The target is the lysozyme inhibitor LprI N-terminal domain-containing protein from Kingella denitrificans.

Target sequence: MKKYFISMMLLPALAMADGGELARCEQTFRDNMDIMAFPMYCTQNPTTPAQDAALQRHLEALNRCEAFAKRLPQTQYNQMMARLDAYVKPAALKVRALSDRPQEFQQYCTEQLGKAARLLQKY

Starting minibinder sequence: NIEEEIKKKLERIEKLIKELEKLGGAPFVPRMHYRMFKIAFEEIRKIKSEELKRRLLRFLSELEDALIAAVKERIKELQ

All structures here, and all verdicts on whether a mutation strengthens, weakens or preserves binding, are computed rather than measured.

Does the p.Met32Lys variant show enhanced predicted affinity over the starting design, our baseline?

Result: No, diminished. Met32, on the binder's second helix, lies against the target's Phe29, Met33, Met81 and Leu84. Lysine only grazes Met81. It is about as long as methionine, but its charged tip probably suits this oily patch poorly.

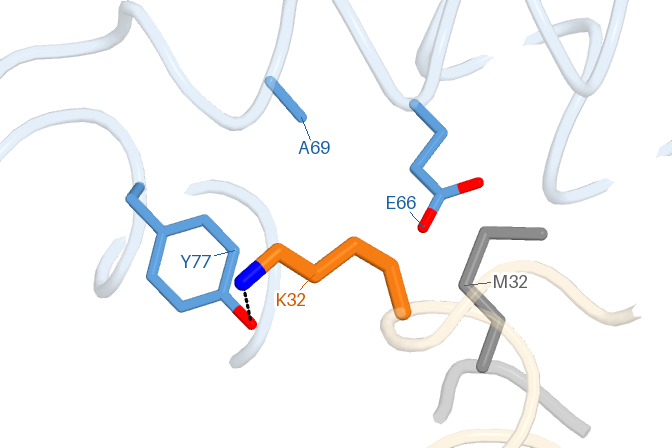
Close-up of p.Met32Lys near target Glu66, Ala69 and Tyr77, with the old binder laid onto the new pose, the old side chain gray, the new one orange and target residues blue. Here and below, any dashes link polar atoms that lie close in one sampled model; the description keeps to bonds found in a majority of the models.

Is predicted binding lower or higher after p.Val29Asn?

Result: Much lower. Val29, early in the binder's second helix, rests against the target's Leu62. With asparagine, the complex can no longer be modelled reliably, so there are no new contacts to inspect. A polar amide is plausibly a poor partner for leucine.

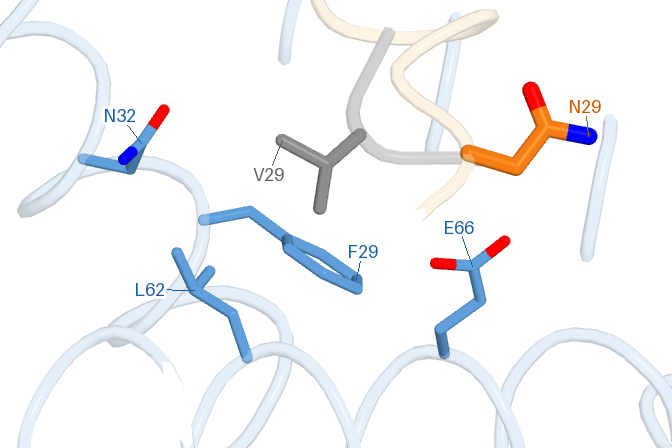
The p.Val29Asn variant laid onto the earlier design's pose, with target Phe29, Asn32, Leu62 and Glu66.

Evaluate p.Glu43Leu + p.Ile44Glu + p.Arg58Tyr: is the predicted binder better, worse or equivalent?

Result: Worse. On the binder's second helix, Glu43 lies along the target's Ala92, Leu93 and Arg96 and forms a salt bridge with that arginine, while Ile44 meets the target's Tyr41. Leu43 only skims Leu93 and Arg96, and Glu44 leaves Tyr41 for a faint touch on Arg96. Binder position 58 has no lasting contact either way. The lost charge pair and the lost aromatic contact could both contribute.

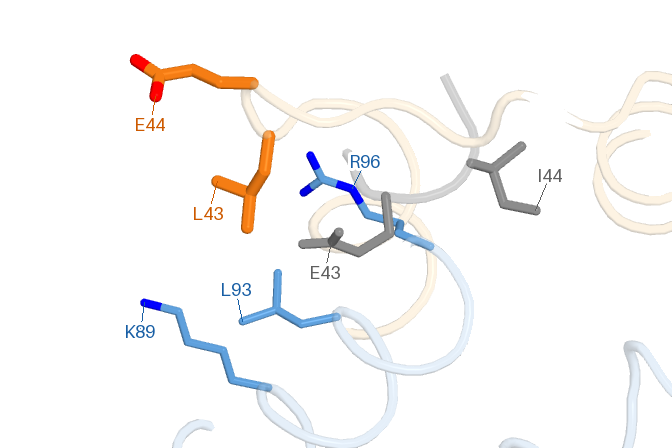
Close-up of p.Glu43Leu + p.Ile44Glu with target Lys89, Leu93 and Arg96, the old binder laid onto the new pose.

Does the p.Glu43Arg + p.Arg55Ile + p.Arg58His variant show enhanced predicted affinity over the baseline?

Result: No, greatly diminished, and no dependable bound structure emerges. Arginine at binder position 43 would bring a positive charge up to the target's Arg96. On the binder's third helix, Arg55 leans on the target's Tyr41 and hydrogen-bonds to its backbone, a bond that an isoleucine side chain cannot make. Binder Arg58 has no steady contact to lose. The blame cannot be divided among the mutations.

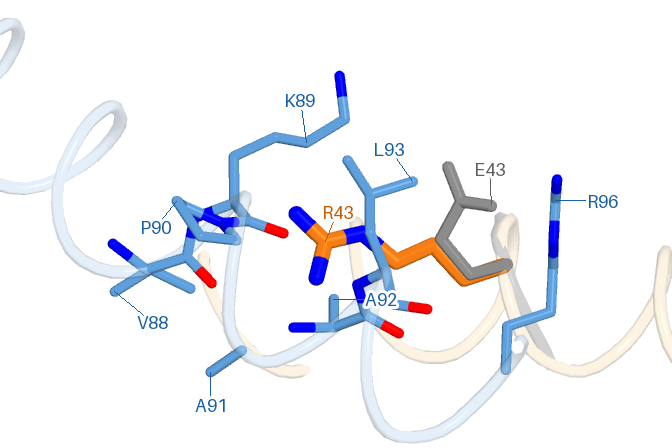
The p.Glu43Arg mutation, with the variant laid onto the earlier design's pose near target Lys89, Ala92, Leu93 and Arg96.

Is predicted binding lower or higher after p.Ile39Arg?

Result: Lower. Ile39, in the binder's second helix, fits against the target's Asp85, Val88 and Lys89. Arginine might seem a good partner for Asp85, but it forms no salt bridge there and touches only the like-charged Lys89. A compact hydrophobic side chain appears to fit better.

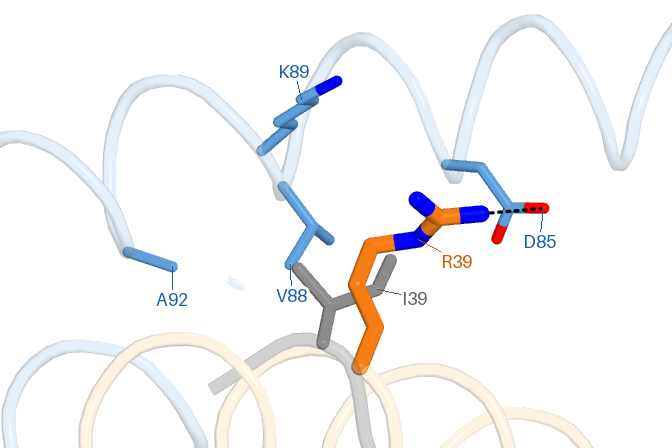
Close-up of p.Ile39Arg with target Asp85, Val88, Lys89 and Ala92.

Evaluate p.Met32Arg: is the predicted binder better, worse or equivalent?

Result: Far worse. Once the methionine that covers the target's Phe29, Met33, Met81 and Leu84 becomes arginine, the binder cannot be placed with any certainty. Together with the lysine variant, this suggests that the patch resists burying a positive charge.

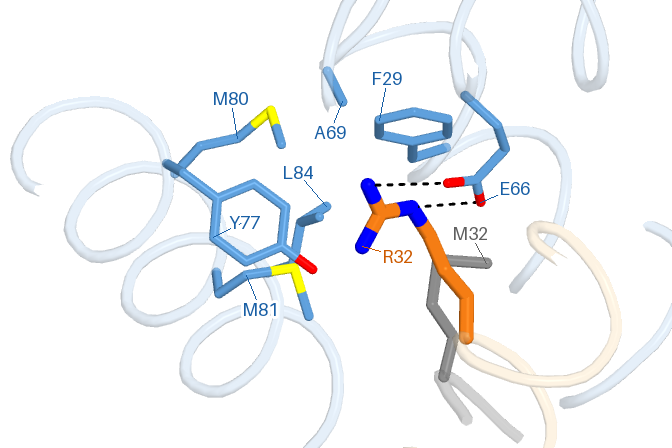
Close-up of p.Met32Arg with target residues including Phe29, Tyr77, Met81 and Leu84.

Does the p.Glu43Leu variant show enhanced predicted affinity over the baseline?

Result: No, diminished. Leucine still reaches the target's Ala92 and Arg96, but gives up Leu93 and the salt bridge. Nearby, binder Ile39 slips off the target's Val88 and Lys89. This mutation is therefore harmful even without its earlier companions, probably because nonpolar contact cannot replace the charge pair.

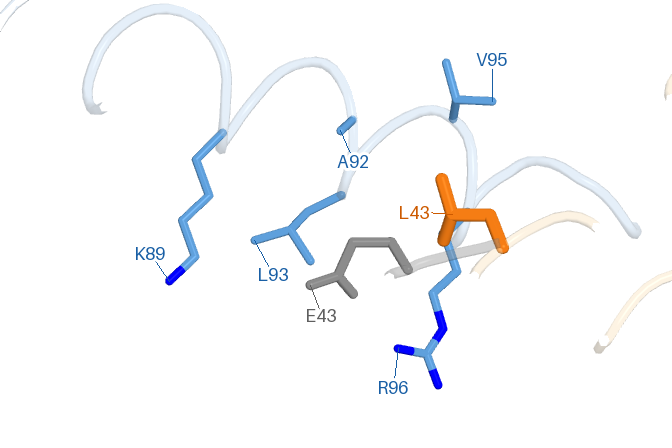
Close-up of p.Glu43Leu with target Lys89, Ala92, Leu93, Val95 and Arg96.

Is predicted binding lower or higher after p.Glu43His?

Result: Lower. Histidine keeps contact with the target's Arg96, but without a salt bridge, and it misses Ala92 and Leu93. Binder Ile39 also loses the target's Asp85 and Val88. Polarity alone seems insufficient here, since histidine lacks glutamate's negative charge.

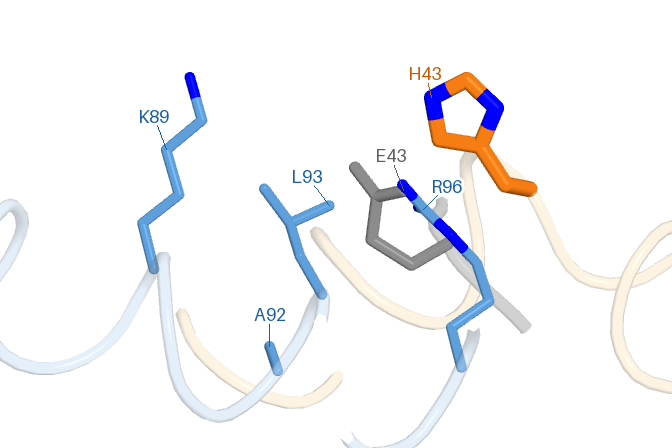
Close-up of p.Glu43His with target Lys89, Ala92, Leu93 and Arg96.

Evaluate p.Ile47Phe: is the predicted binder better, worse or equivalent?

Result: Worse. Ile47, in the loop after the binder's second helix, touches the target's Arg96 and Ser99. Phenylalanine retains only Arg96, and farther away binder Met36 loses the target's Met33 and Met40. The larger ring may shift how the helix sits.

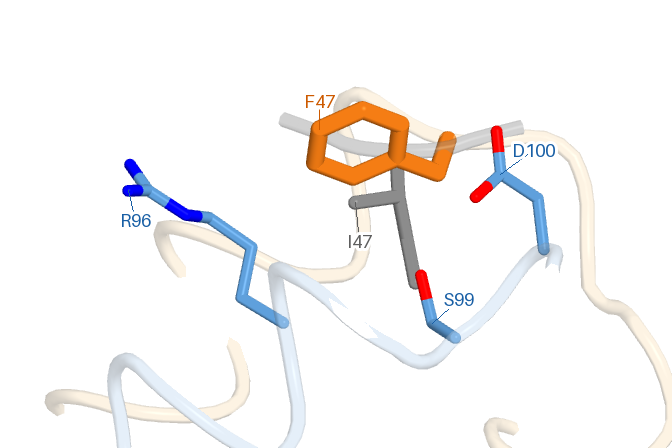
Close-up of p.Ile47Phe with target Arg96, Ser99 and Asp100.

Does the p.Ala26His + p.Met36Ile + p.Phe59Tyr variant show enhanced predicted affinity over the baseline?

Result: No, comparable. In the loop before the binder's second helix, position 26 trades the target's Glu66 for Ala13. Within that helix, the shorter Ile36 keeps the target's Met33, Ala37 and Val88 but loses Met40. On the third helix, Phe59 lies against the target's Met36 and Met40. Tyr59 keeps Met40, reaches Met1 and Phe5, and hydrogen-bonds to the backbone of target Met36. Gains and losses may cancel, and the starting design remains the baseline.

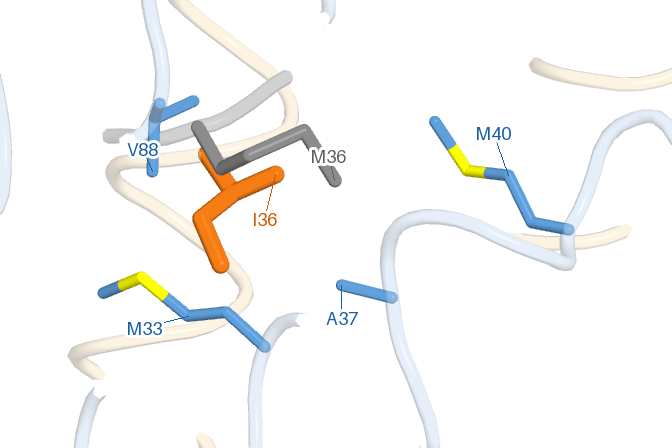
Close-up of p.Met36Ile with target Met33, Ala37, Met40 and Val88.

Is predicted binding lower or higher after p.Val29Lys?

Result: Much lower. Lysine replaces the valine that meets the target's Leu62, and no trustworthy complex results. The target's Glu66 is close by, but the chance of a charge pair does not rescue the variant. As with asparagine, the likely problem is a polar group in a spot that favors hydrocarbon.

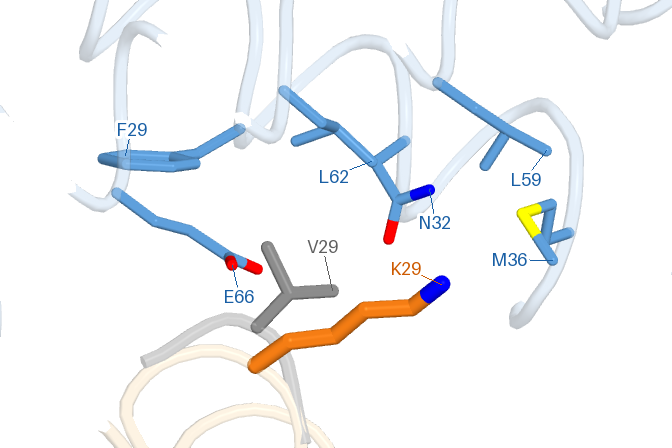
Close-up of p.Val29Lys with target residues including Phe29, Leu59, Leu62 and Glu66.

Evaluate p.Glu43Gly: is the predicted binder better, worse or equivalent?

Result: Worse. With no side chain, binder position 43 loses the salt bridge and the target's Ala92 and Leu93, leaving only a trace of contact with Arg96. Glycine also tends to destabilize helices. Leucine, histidine and glycine all fall short here, and the missing negative charge is a plausible common cause.

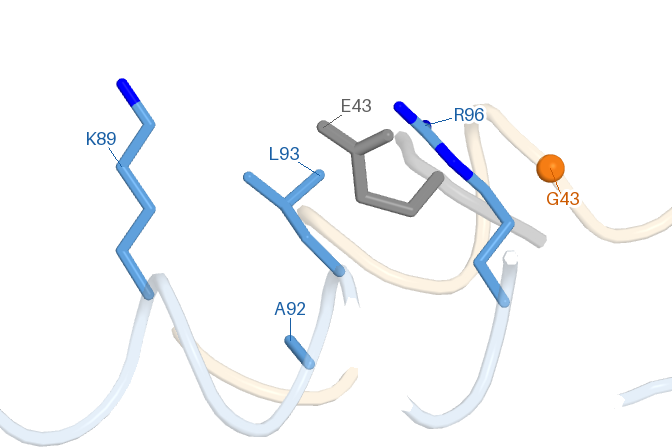
Close-up of p.Glu43Gly with target Lys89, Ala92, Leu93 and Arg96.

Does the p.Val29Ile variant show enhanced predicted affinity over the baseline?

Result: Yes, greatly enhanced. Isoleucine keeps the target's Leu62 and extends to its Met8 and Phe29. Neighbors join in, with binder Pro30 meeting target Met9, binder Met32 meeting target Asn32, and binder His33 meeting target Phe5. One extra carbon seems to fill this hydrophobic site more completely, consistent with the poor showing of asparagine and lysine. This variant becomes the baseline.

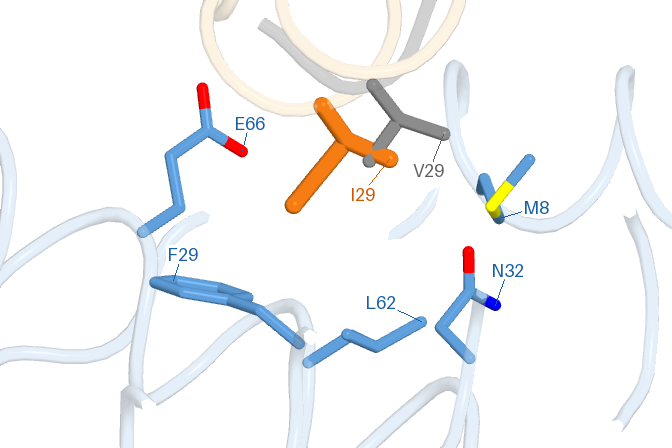
Close-up of p.Val29Ile with target Met8, Phe29, Asn32, Leu62 and Glu66.

Is predicted binding lower or higher after p.Phe28Tyr + p.Arg31Ala + p.Ile39Val?

Result: Much lower. Phe28, at the start of the binder's second helix, nestles among the target's Phe29, Glu66, Ala69, Tyr77, Met80 and Met81. Tyrosine keeps only Glu66, including a hydrogen bond from the binder's backbone. Binder Ala31 drops arginine's slight touch on target Tyr77, and Val39 holds the target's Val88 and Lys89 but not Asp85. Binder Ile29 also loses the target's Met8 and Phe29. A hydroxyl that fits poorly in a largely nonpolar pocket is a reasonable suspect, although p.Phe28Tyr is not tested alone.

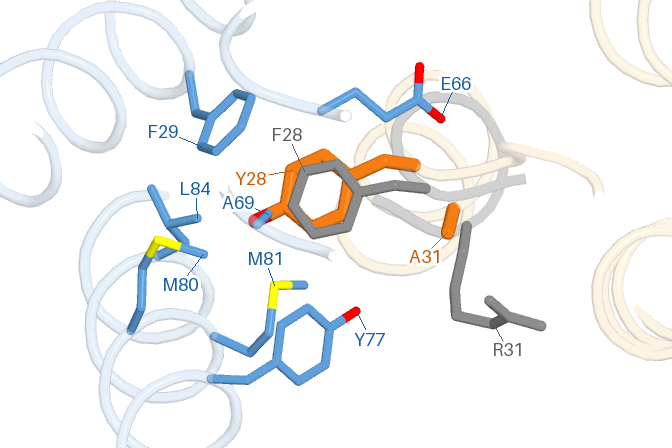
Close-up of p.Phe28Tyr + p.Arg31Ala with target residues including Phe29, Glu66, Tyr77, Met80 and Met81.

Evaluate p.Leu63Phe: is the predicted binder better, worse or equivalent?

Result: Better. Leu63, on the binder's third helix, touches the target's Phe5, whereas phenylalanine has no consistent target contact in this model. Binder Pro30, His33 and Phe37 also lose the target's Met9, Phe5 and Met40, respectively. The contacts do not explain the gain. The mutation joins p.Val29Ile in the baseline.

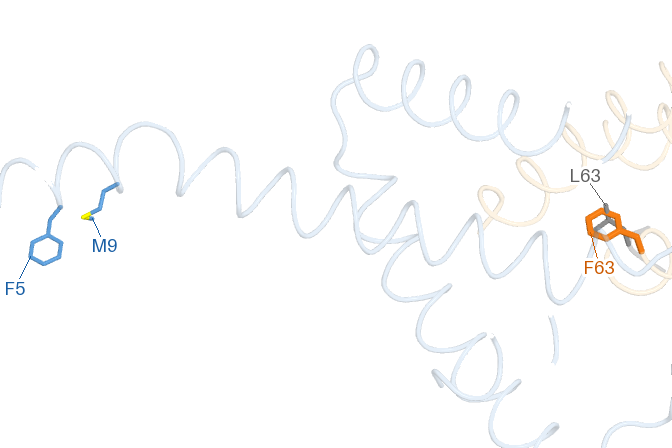
Close-up of p.Leu63Phe with target Phe5 and Met9.

Does the p.Arg31Glu + p.Ala40Asn + p.Ile44Val variant show enhanced predicted affinity over the baseline?

Result: Yes, enhanced. All three mutations lie on the binder's second helix. Arg31 only brushes the target's Tyr77, while Glu31 settles against Met81. Ala40 hardly reaches the target's Met40, Tyr41 and Ala92, while Asn40 contacts Met40 and Tyr41 and hydrogen-bonds to the tyrosine. Val44 preserves isoleucine's contact with Tyr41. Binder Ile29 also gains a backbone hydrogen bond to target Glu66. Closer contact and added hydrogen bonding could account for the improvement, but no single mutation can be credited. All three enter the baseline.

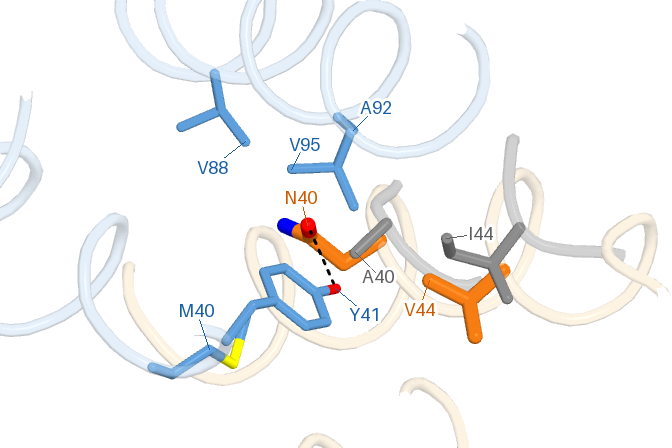
Close-up of p.Ala40Asn + p.Ile44Val with target Met40, Tyr41, Val88, Ala92 and Val95.

Is predicted binding lower or higher after p.Glu31Gln + p.Leu52Met + p.Ala66Ser?

Result: Neither; essentially the same. Binder Gln31 only skims the target's Tyr77 and Met81, where glutamate rests on Met81. On the binder's third helix, Met52 keeps leucine's contacts with the target's Tyr41 and Phe105 but loses Ser99, and Ser66 touches target Phe5 just as alanine does. These modest changes in size and polarity seem tolerable as a group, and the baseline stands.

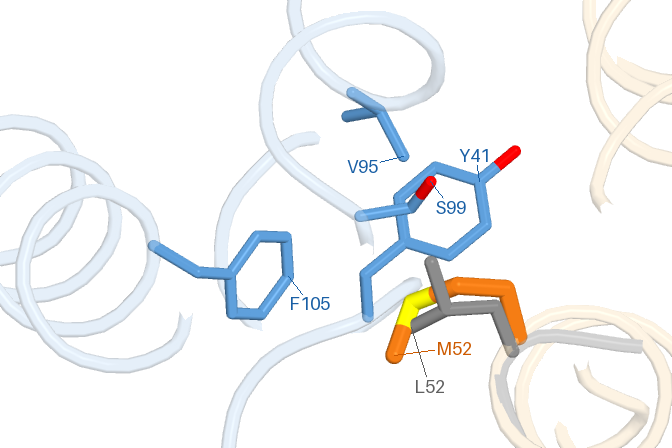
Close-up of p.Leu52Met with target Tyr41, Val95, Ser99 and Phe105.

The best design overall carries p.Val29Ile + p.Arg31Glu + p.Ala40Asn + p.Ile44Val + p.Leu63Phe. It is predicted to bind far better than the starting design, and its interface is modelled with confidence.

Final sequence: NIEEEIKKKLERIEKLIKELEKLGGAPFIPEMHYRMFKINFEEVRKIKSEELKRRLLRFLSEFEDALIAAVKERIKELQ

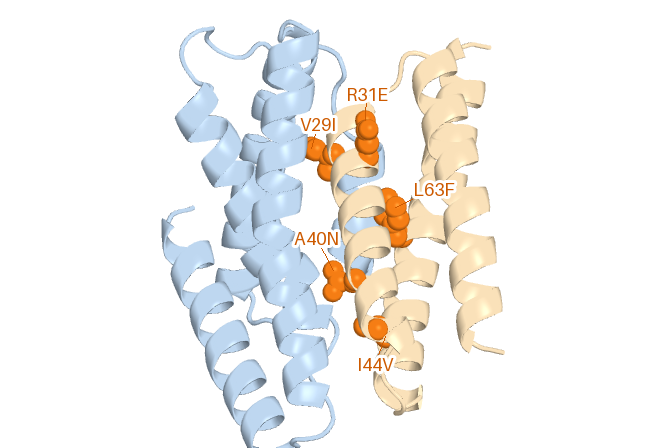
The whole final complex, with the target pale blue, the binder pale orange and the side chains that differ from the start as orange spheres.

What does this target want from a binder? The predictions favor a hydrophobic anchor at the start of the binder's second helix. Phe28 and Met32 cover the surface around the target's Phe29, Met81 and Leu84, while Ile29 reaches the target's Met8 and Leu62. Isoleucine at position 29 gives the largest predicted gain, and both Phe28 and Ile29 hydrogen-bond to target Glu66 through their backbones. Farther along, the models favor nonpolar side chains at binder positions 36 and 39, against the target's Val88, and isoleucine over phenylalanine at position 47.

They also favor matched polar partners. Binder Glu43 pairs with the target's Arg96 and, in the final model, Lys89. Binder Arg35 pairs with target Asp85, though that position is never varied. Around the target's Tyr41, binder Asn40 and Arg55 supply hydrogen bonds, and Val44 and Leu52 supply nonpolar contact. On the third helix, an aromatic ring at position 59 covers the target's Met40. Phenylalanine is preferred to leucine at position 63 and does touch target Phe5 in the final model, though the reason for its benefit remains uncertain.

The predictions argue against asparagine or lysine at binder position 29, positive charges at 32 and 39, and giving up the glutamate at 43. They also warn, less firmly because the evidence comes from combined mutations, against tyrosine at 28, glutamate at 44 and isoleucine at 55.